# Designing a minibinder against a Paenibacillus nucleoside 2-deoxyribosyltransferase-like protein

Target sequence: MLSVIVLGFRMEDVVNIPEIAWAFPDTSASSSLSGREYALIVDKMVDQADVVLVNLQRTGFSCTEVVVMHQAFKQHKFILGVGVQASEPLIDSFVSKQVVELSSAIQHMQKHYMLISQS

Starting binder sequence: MSYEEAERLALEIARLLIRLHALGYRAAVYEDDKYYYARVQNRRTREIIVVEASSEEEFLREKRRLREELRRLLRRQ

In silico complex, binder last:
Amino acid sequence: MLSVIVLGFRMEDVVNIPEIAWAFPDTSASSSLSGREYALIVDKMVDQADVVLVNLQRTGFSCTEVVVMHQAFKQHKFILGVGVQASEPLIDSFVSKQVVELSSAIQHMQKHYMLISQS
Amino acid sequence: MSYEEAERLALEIARLLIRLHALGYRAAVYEDDKYYYARVQNRRTREIIVVEASSEEEFLREKRRLREELRRLLRRQ
Repeated sequence: MLSVIVLGFRMEDVVNIPEIAWAFPDTSASSSLSGREYALIVDKMVDQADVVLVNLQRTGFSCTEVVVMHQAFKQHKFILGVGVQASEPLIDSFVSKQVVELSSAIQHMQKHYMLISQS
Repeated sequence: MSYEEAERLALEIARLLIRLHALGYRAAVYEDDKYYYARVQNRRTREIIVVEASSEEEFLREKRRLREELRRLLRRQ
């Protein structure tokens, strides 16, 4: 099962796919956790992720989103950007590959990713 | 590069990754016509191997490098 962190899309924006486990850091922030507990959960989410899916068609990124992308970049995770180049050069430098729209990103993950031991 | 050689190399990498997964490694491979990416991690020690090629000229070189690294990991087992 492919583990995907989603930044800048809502749960209703993505489709339910049996081979993909979607994770939404903002949903985790809505729980009654301390800031330190939340930071540890985000750290674990990044450690478990295979892909970070990020909406680039935005004028800004939250601190959580930037931390997630930077940690994923440092761990050599695949970062898949949706849309045209963000206005932030640093964010653009984190992105591994860009696609035009969300449906294309989902198709790319289903078609071009191979996880070992999925038969 | 020979089409047969590229196909054989991809199959060999897949077989090596299956053996490593049985030993507690997680691996993900992404490949299209312009980009190759592989990340292999020991889930216990968090040791990683990553290769990335963003041009066709690099694809065969980086795949061969990945194969050698995977063989080295298996010899350590």

All structures and binding changes below come from a model's predictions of each variant's interface, not from measurements.

## Step 1

Replacing binder Ala27 with Ser, Tyr30 with Gln and Arg39 with Met was predicted to weaken binding greatly. The variant had no reliable placement, and the starting design remained the current lead. On the binder's first strand, Ala27 had touched target Ile116, while Tyr30 had rested against target Phe78, His112 and Tyr113 and hydrogen-bonded to His108. On the second strand, Arg39 had bonded to the backbone of target Gln75. Losing the ring or these bonds could explain the result.

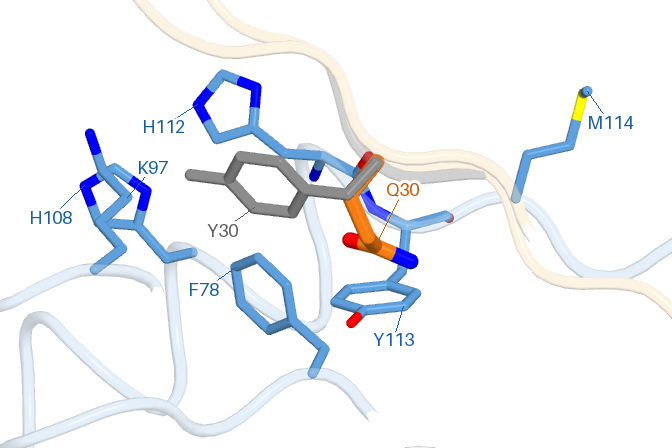
Tyr30 to Gln, overlaid on the earlier pose near target Phe78, His108, His112 and Tyr113, with the old side chain gray, the new one orange and target residues blue. Here and below, any dashes link polar atoms that lie close in one sampled model; only those that persist from model to model count as bonds in the text.

## Step 2

With Leu17 to Trp, Tyr30 to Ala, Tyr37 to His and Arg39 to His, computed binding went down sharply. No dependable complex emerged. Leu17, on the first helix, had touched target Ile116, and second-strand Tyr37 had bonded to the backbone of target His76 and Phe78. Shrinking both tyrosines probably reduced the cover over Phe78.

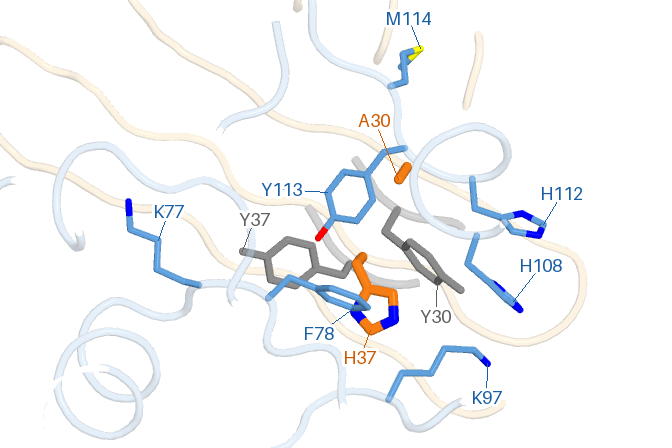
Tyr30 to Ala and Tyr37 to His, overlaid on the earlier pose near target Lys77, Phe78 and Tyr113.

## Step 3

Arg19 to Ala, Arg26 to Lys, Tyr37 to Trp and Arg46 to Gly together reduced predicted binding. Lys26 kept the salt bridge to target Asp50 but lost the backbone bond to Met1. Trp37 still lay against target Lys77 and Phe78, without tyrosine's hydrogen bonds, and Gly46 gave up the salt bridge to target Asp47. Position 19 made no lasting contact. The polar losses may have added up.

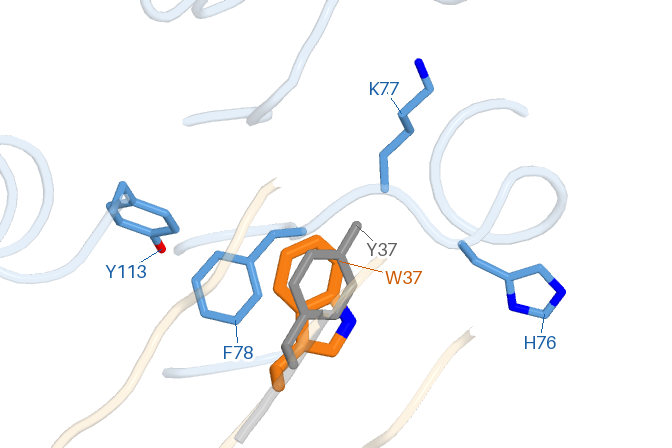
Tyr37 to Trp beside target His76, Lys77, Phe78 and Tyr113.

## Step 4

Ile18 to Glu was predicted to strengthen binding, and this variant became the current lead. On the first helix, Ile18 had leaned on target Ile116, which glutamate only grazed. Meanwhile, binder Ala28 gained contact with target Leu115. Easing the helix contact may have let the first strand settle against the target.

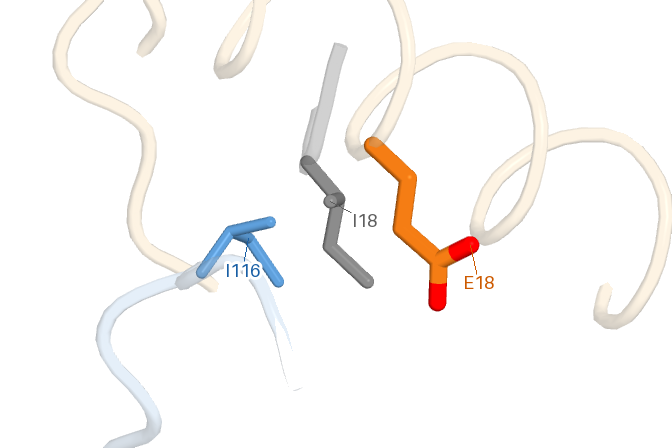
Ile18 to Glu beside target Ile116.

## Step 5

Computed binding went down with Val29 to Ala. This first-strand position kept its backbone hydrogen bond to target Met114 and gained packing there. However, binder Arg26 and Ala28 lost contact with target Leu115, and Ala27 lost its backbone bond to target Ile116. Alanine favors strands less than valine does, which may have loosened the pairing.

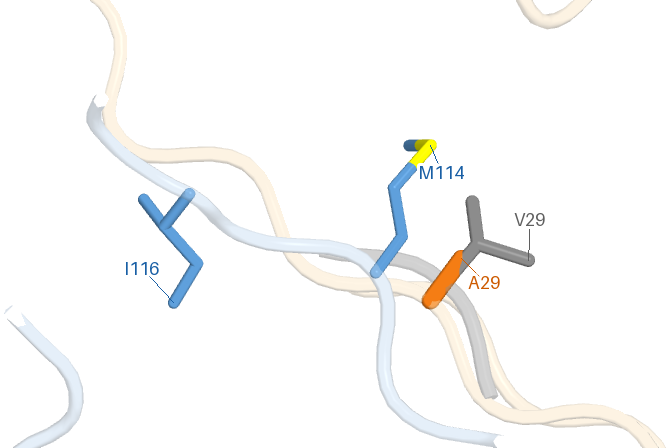
Val29 to Ala beside target Met114 and Ile116.

## Step 6

Val29 to Ile was also predicted to be damaging. Isoleucine kept the backbone bond and pressed against target Met114, but binder Ala28 came away from target Tyr113 and Leu115. With both smaller and larger replacements faring worse, valine's size appeared to seat the strand better.

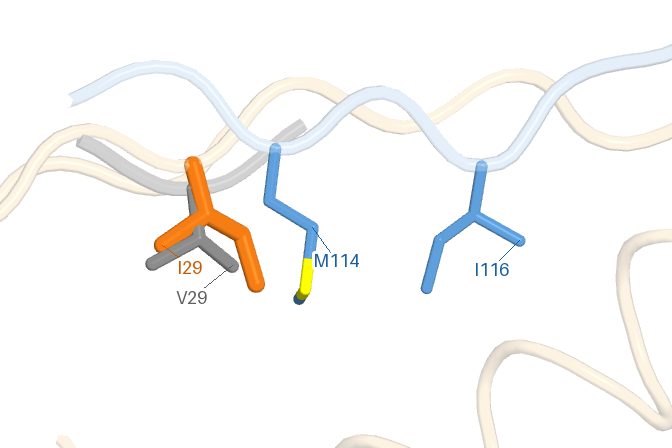
Val29 to Ile beside target Met114 and Ile116.

## Step 7

Predicted binding was severely reduced by Tyr30 to Lys, Glu31 to Phe, Arg39 to Gln and Glu52 to Val. The binding mode became uncertain. Glu31 had paired through its backbone with target His112, and Glu52 had only brushed target Ser96. Lys30 replaced a well-packed ring with a positive charge near target Lys97, a plausible liability among several.

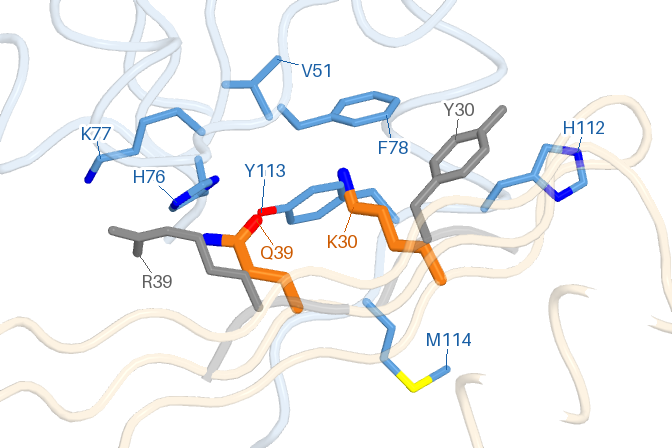
Tyr30 to Lys and Arg39 to Gln, overlaid on the earlier pose near target His76, Lys77, Phe78 and Tyr113.

## Step 8

Binder Val51 to Gly was predicted to be highly damaging. Neither residue held a contact from this third-strand position, yet the first strand lost its contacts with target Leu115 and its backbone bond to Ile116. Glycine's flexibility may have shifted the binder's sheet.

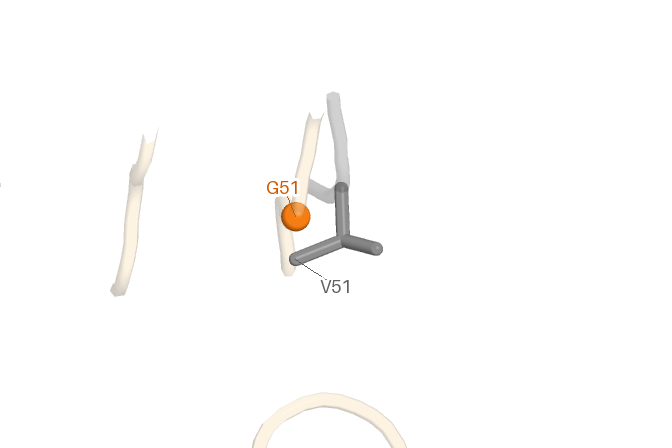
Val51 to Gly, with no target residue near enough to draw.

## Step 9

Ala28 to Glu sent computed binding steeply down. Like alanine, glutamate touched target Tyr113 and Leu115, but it also pushed its negative charge against target Asp50. Repulsion in this confined spot was the likely cost.

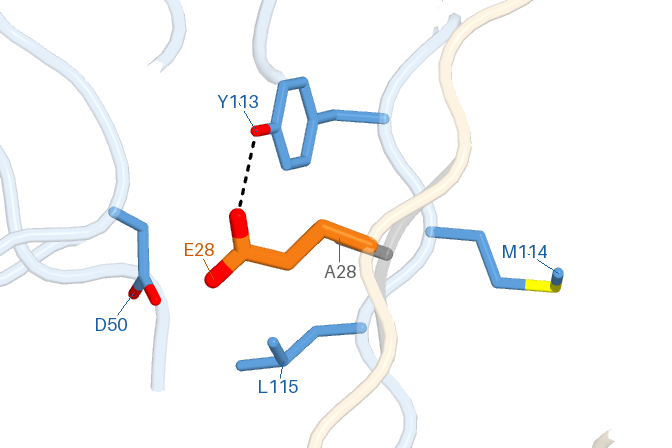
Ala28 to Glu among target Asp50, Tyr113 and Leu115.

## Step 10

Leu17 to Phe, Asp32 to His, Tyr37 to His and Arg46 to Glu were together predicted to weaken binding substantially. Phe17 still met target Ile116. His32 gained a hydrogen bond to target His112, but the salt bridges from position 32 to target Lys97 and from position 46 to target Asp47 disappeared. His37 lost packing against target Lys77 and the backbone bond to Phe78. The new contacts apparently could not offset these losses.

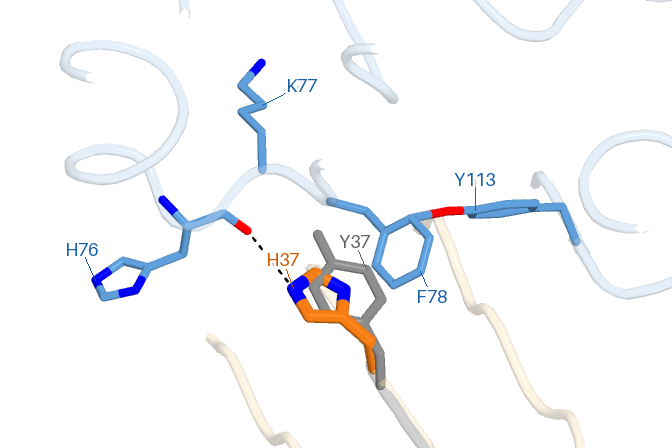
Tyr37 to His beside target His76, Lys77, Phe78 and Tyr113.

## Step 11

Predicted binding improved with Ala22 to Arg, Lys34 to Glu and Tyr37 to Trp, and all were carried into the current lead. Reversing the charge at loop position 34 created a salt bridge to target Lys97. Trp37 lost tyrosine's hydrogen bonds but extended its packing to target Tyr113, while Arg22 made no lasting contact. The salt bridge and broader ring were both plausible contributors, although Trp37 had also appeared in the weaker variant of step 3.

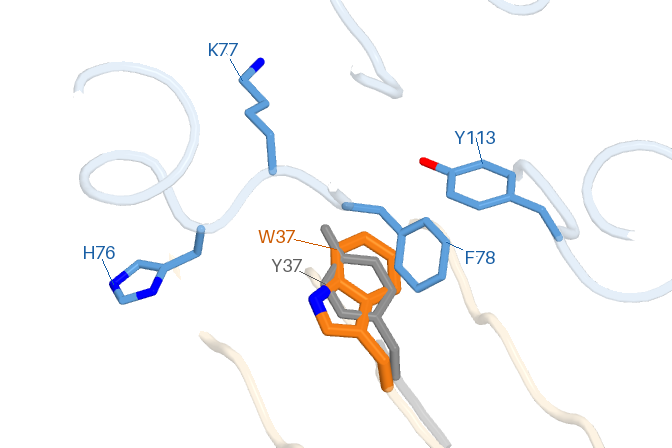
Tyr37 to Trp near target His76, Lys77, Phe78 and Tyr113.

## Step 12

Asp32 to Glu was predicted to weaken binding considerably. At the end of the first strand, glutamate kept the salt bridge to target Lys97 and the contact with His112. However, binder Glu34 lost its own bridge to Lys97, Tyr35 left target Ser96, and Ala28 left target Leu115. Despite some gains at Arg26 and Tyr30, the longer side chain seemed to upset the fit around the lysine.

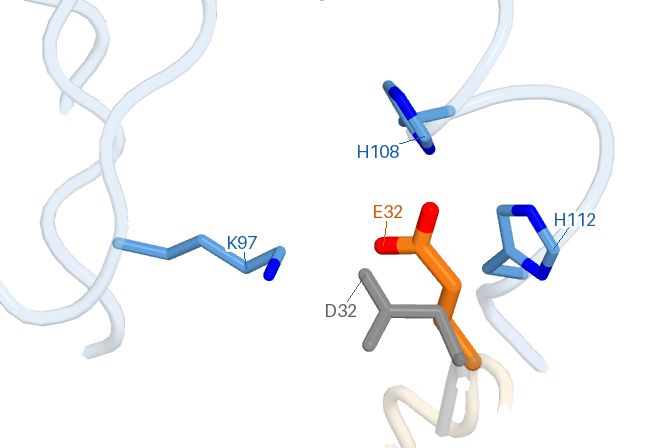
Asp32 to Glu beside target Lys97, His108 and His112.

## Step 13

The combination of Ala6 to Arg, Arg19 to Ala, His21 to Ala and Val51 to Gly was predicted to be advantageous and became the current lead. Helix positions 6 and 19 stayed off the interface. Ala21 still touched target Ile116 and Ser117, without histidine's bond to the Ile116 backbone. Gly51 now hydrogen-bonded through its backbone to target His76, and Trp37 gained packing and hydrogen bonds there too. Gly51 alone had fared badly in step 8, so its effect evidently depended on the surrounding sequence.

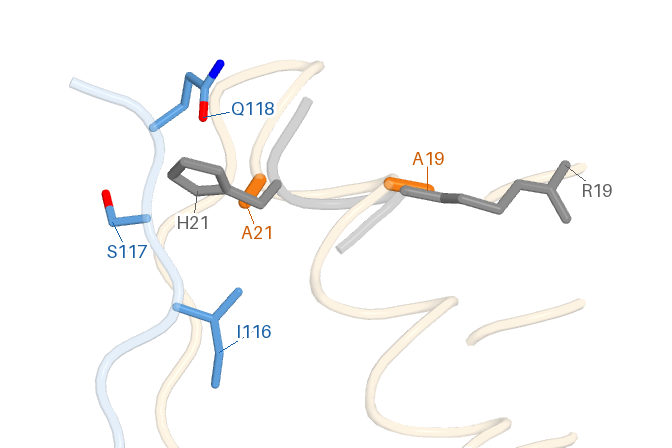
His21 to Ala and Arg19 to Ala, shown with target Ile116, Ser117 and Gln118.

## Step 14

Computed binding fell heavily with Val29 to Tyr, Tyr30 to Gln and Ile48 to Arg. The model found no convincing pose. Ile48 had only skimmed target Gln75 and His76, so added bulk at position 29, which paired with target Met114, and the missing ring at 30 were likelier causes.

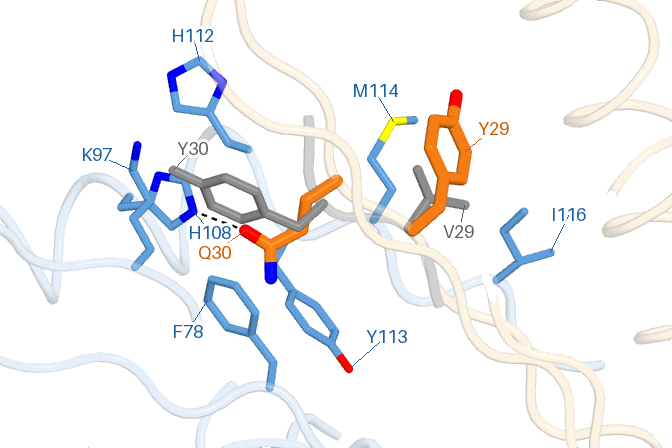
Tyr30 to Gln and Val29 to Tyr, overlaid on the earlier pose near target Phe78, His112, Tyr113 and Met114.

## Step 15

For Glu52 to Arg, predicted binding was much reduced. Third-strand Glu52 had rested against target His76, which arginine scarcely reached. Binder Trp37 and Gly51 also lost their bonds to that histidine's side chain, suggesting that glutamate helped hold it in place.

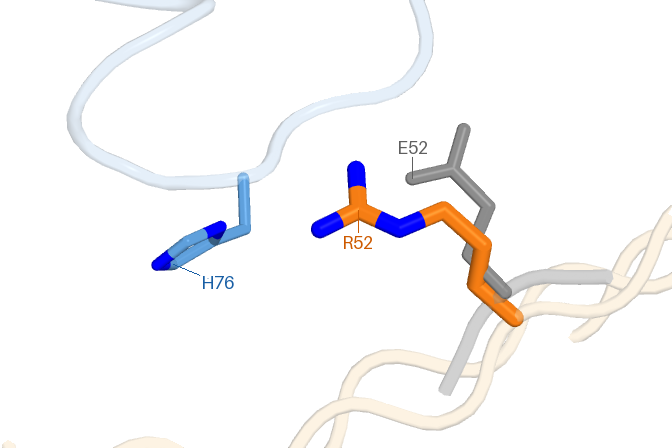
Glu52 to Arg beside target His76.

## Step 16

Ala28 to Gly, Trp37 to Phe, Val50 to Lys and Glu52 to Asp were jointly predicted to be very damaging. Gly28 lost most of its packing against target Tyr113 and Leu115. Phe37 packed like tryptophan but lacked the ring NH for hydrogen bonding. Lys50 still touched target His76, whereas Asp52 fell short and Gly51 lost its bond. Both ends of the interface probably suffered.

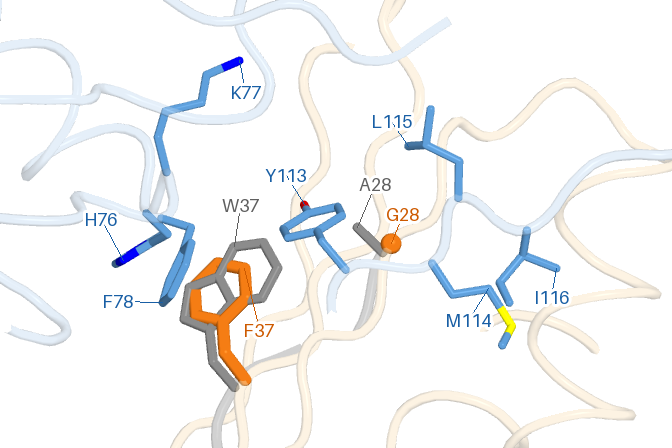
Trp37 to Phe and Ala28 to Gly near target His76, Phe78, Tyr113 and Leu115.

## Step 17

Tyr25 to Ile, Arg26 to Glu, Glu34 to Gln and Arg39 to Leu lowered computed binding drastically. No trustworthy pose remained. Loop residue Tyr25 had been peripheral, but the other replacements removed the partners of target Asp50, Lys97 and the Gln75 backbone. Glu26 may also have repelled Asp50.

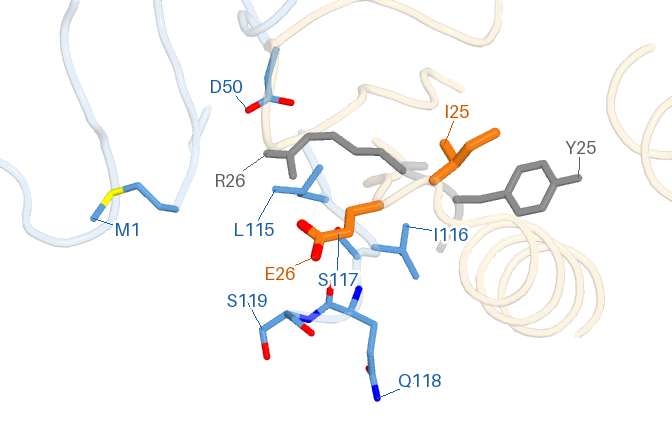
Arg26 to Glu and Tyr25 to Ile, overlaid on the earlier pose near target Asp50, Leu115 and Ile116.

## Step 18

Tyr25 to Gln, Tyr30 to Leu and Arg46 to Tyr were predicted to weaken binding greatly. The binder again could not be placed reliably. Leucine lacked the flat ring that had met target Phe78, His108, His112 and Tyr113, and Tyr46 could not form a salt bridge with target Asp47. Either loss may have mattered.

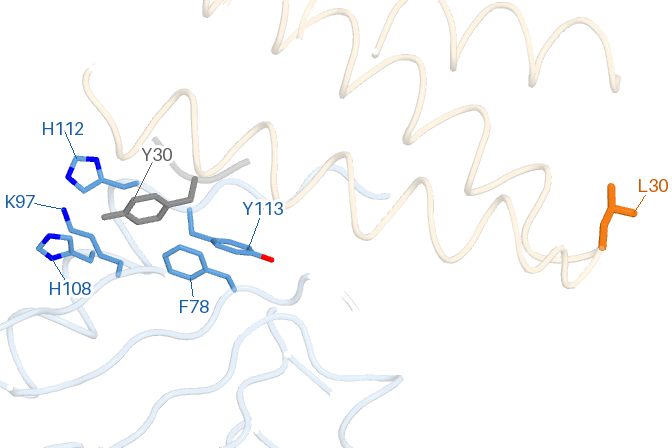
Tyr30 to Leu, overlaid on the earlier pose near target Phe78, His108, His112 and Tyr113.

## Final design

The best design came from step 13. It carried Ala6 to Arg, Ile18 to Glu, Arg19 to Ala, His21 to Ala, Ala22 to Arg, Lys34 to Glu, Tyr37 to Trp and Val51 to Gly. Its interface was modelled with confidence, and predicted binding was far better than at the start.

Final binder sequence: MSYEERERLALEIARLLEALARLGYRAAVYEDDEYYWARVQNRRTREIIVGEASSEEEFLREKRRLREELRRLLRRQ

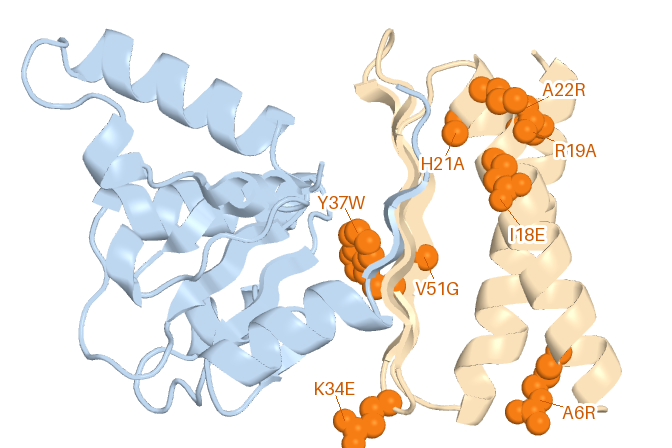
The final complex, with the target pale blue, the binder pale orange and side chains that differ from the start as orange spheres.

## What the target wants from a binder

The predictions favored a strand pairing through binder Ala27, Val29 and Glu31 with the backbone of target Ile116, Met114 and His112. Position 28 suited a small, uncharged alanine, and valine at 29 outperformed both alanine and isoleucine. On the helix, Glu18 was preferred to a hydrophobic isoleucine.

Aromatic side chains at binder positions 30, 35 and 37 covered target Phe78. Every variant lacking Tyr30 lost a reliable pose, though each carried other replacements. Target His76 was held by Trp37, Glu52 and the backbone of Gly51, with glycine favored only in the later sequence.

Complementary charges surrounded this core: binder Arg26 faced target Asp50, Arg46 faced Asp47, and Asp32 and Glu34 shared Lys97. Binder Arg39 added a bond to the target Gln75 backbone. The predictions argued against an acid at position 28, a longer acid at 32 and arginine at 52, and more tentatively against giving up the rings or salt bridges.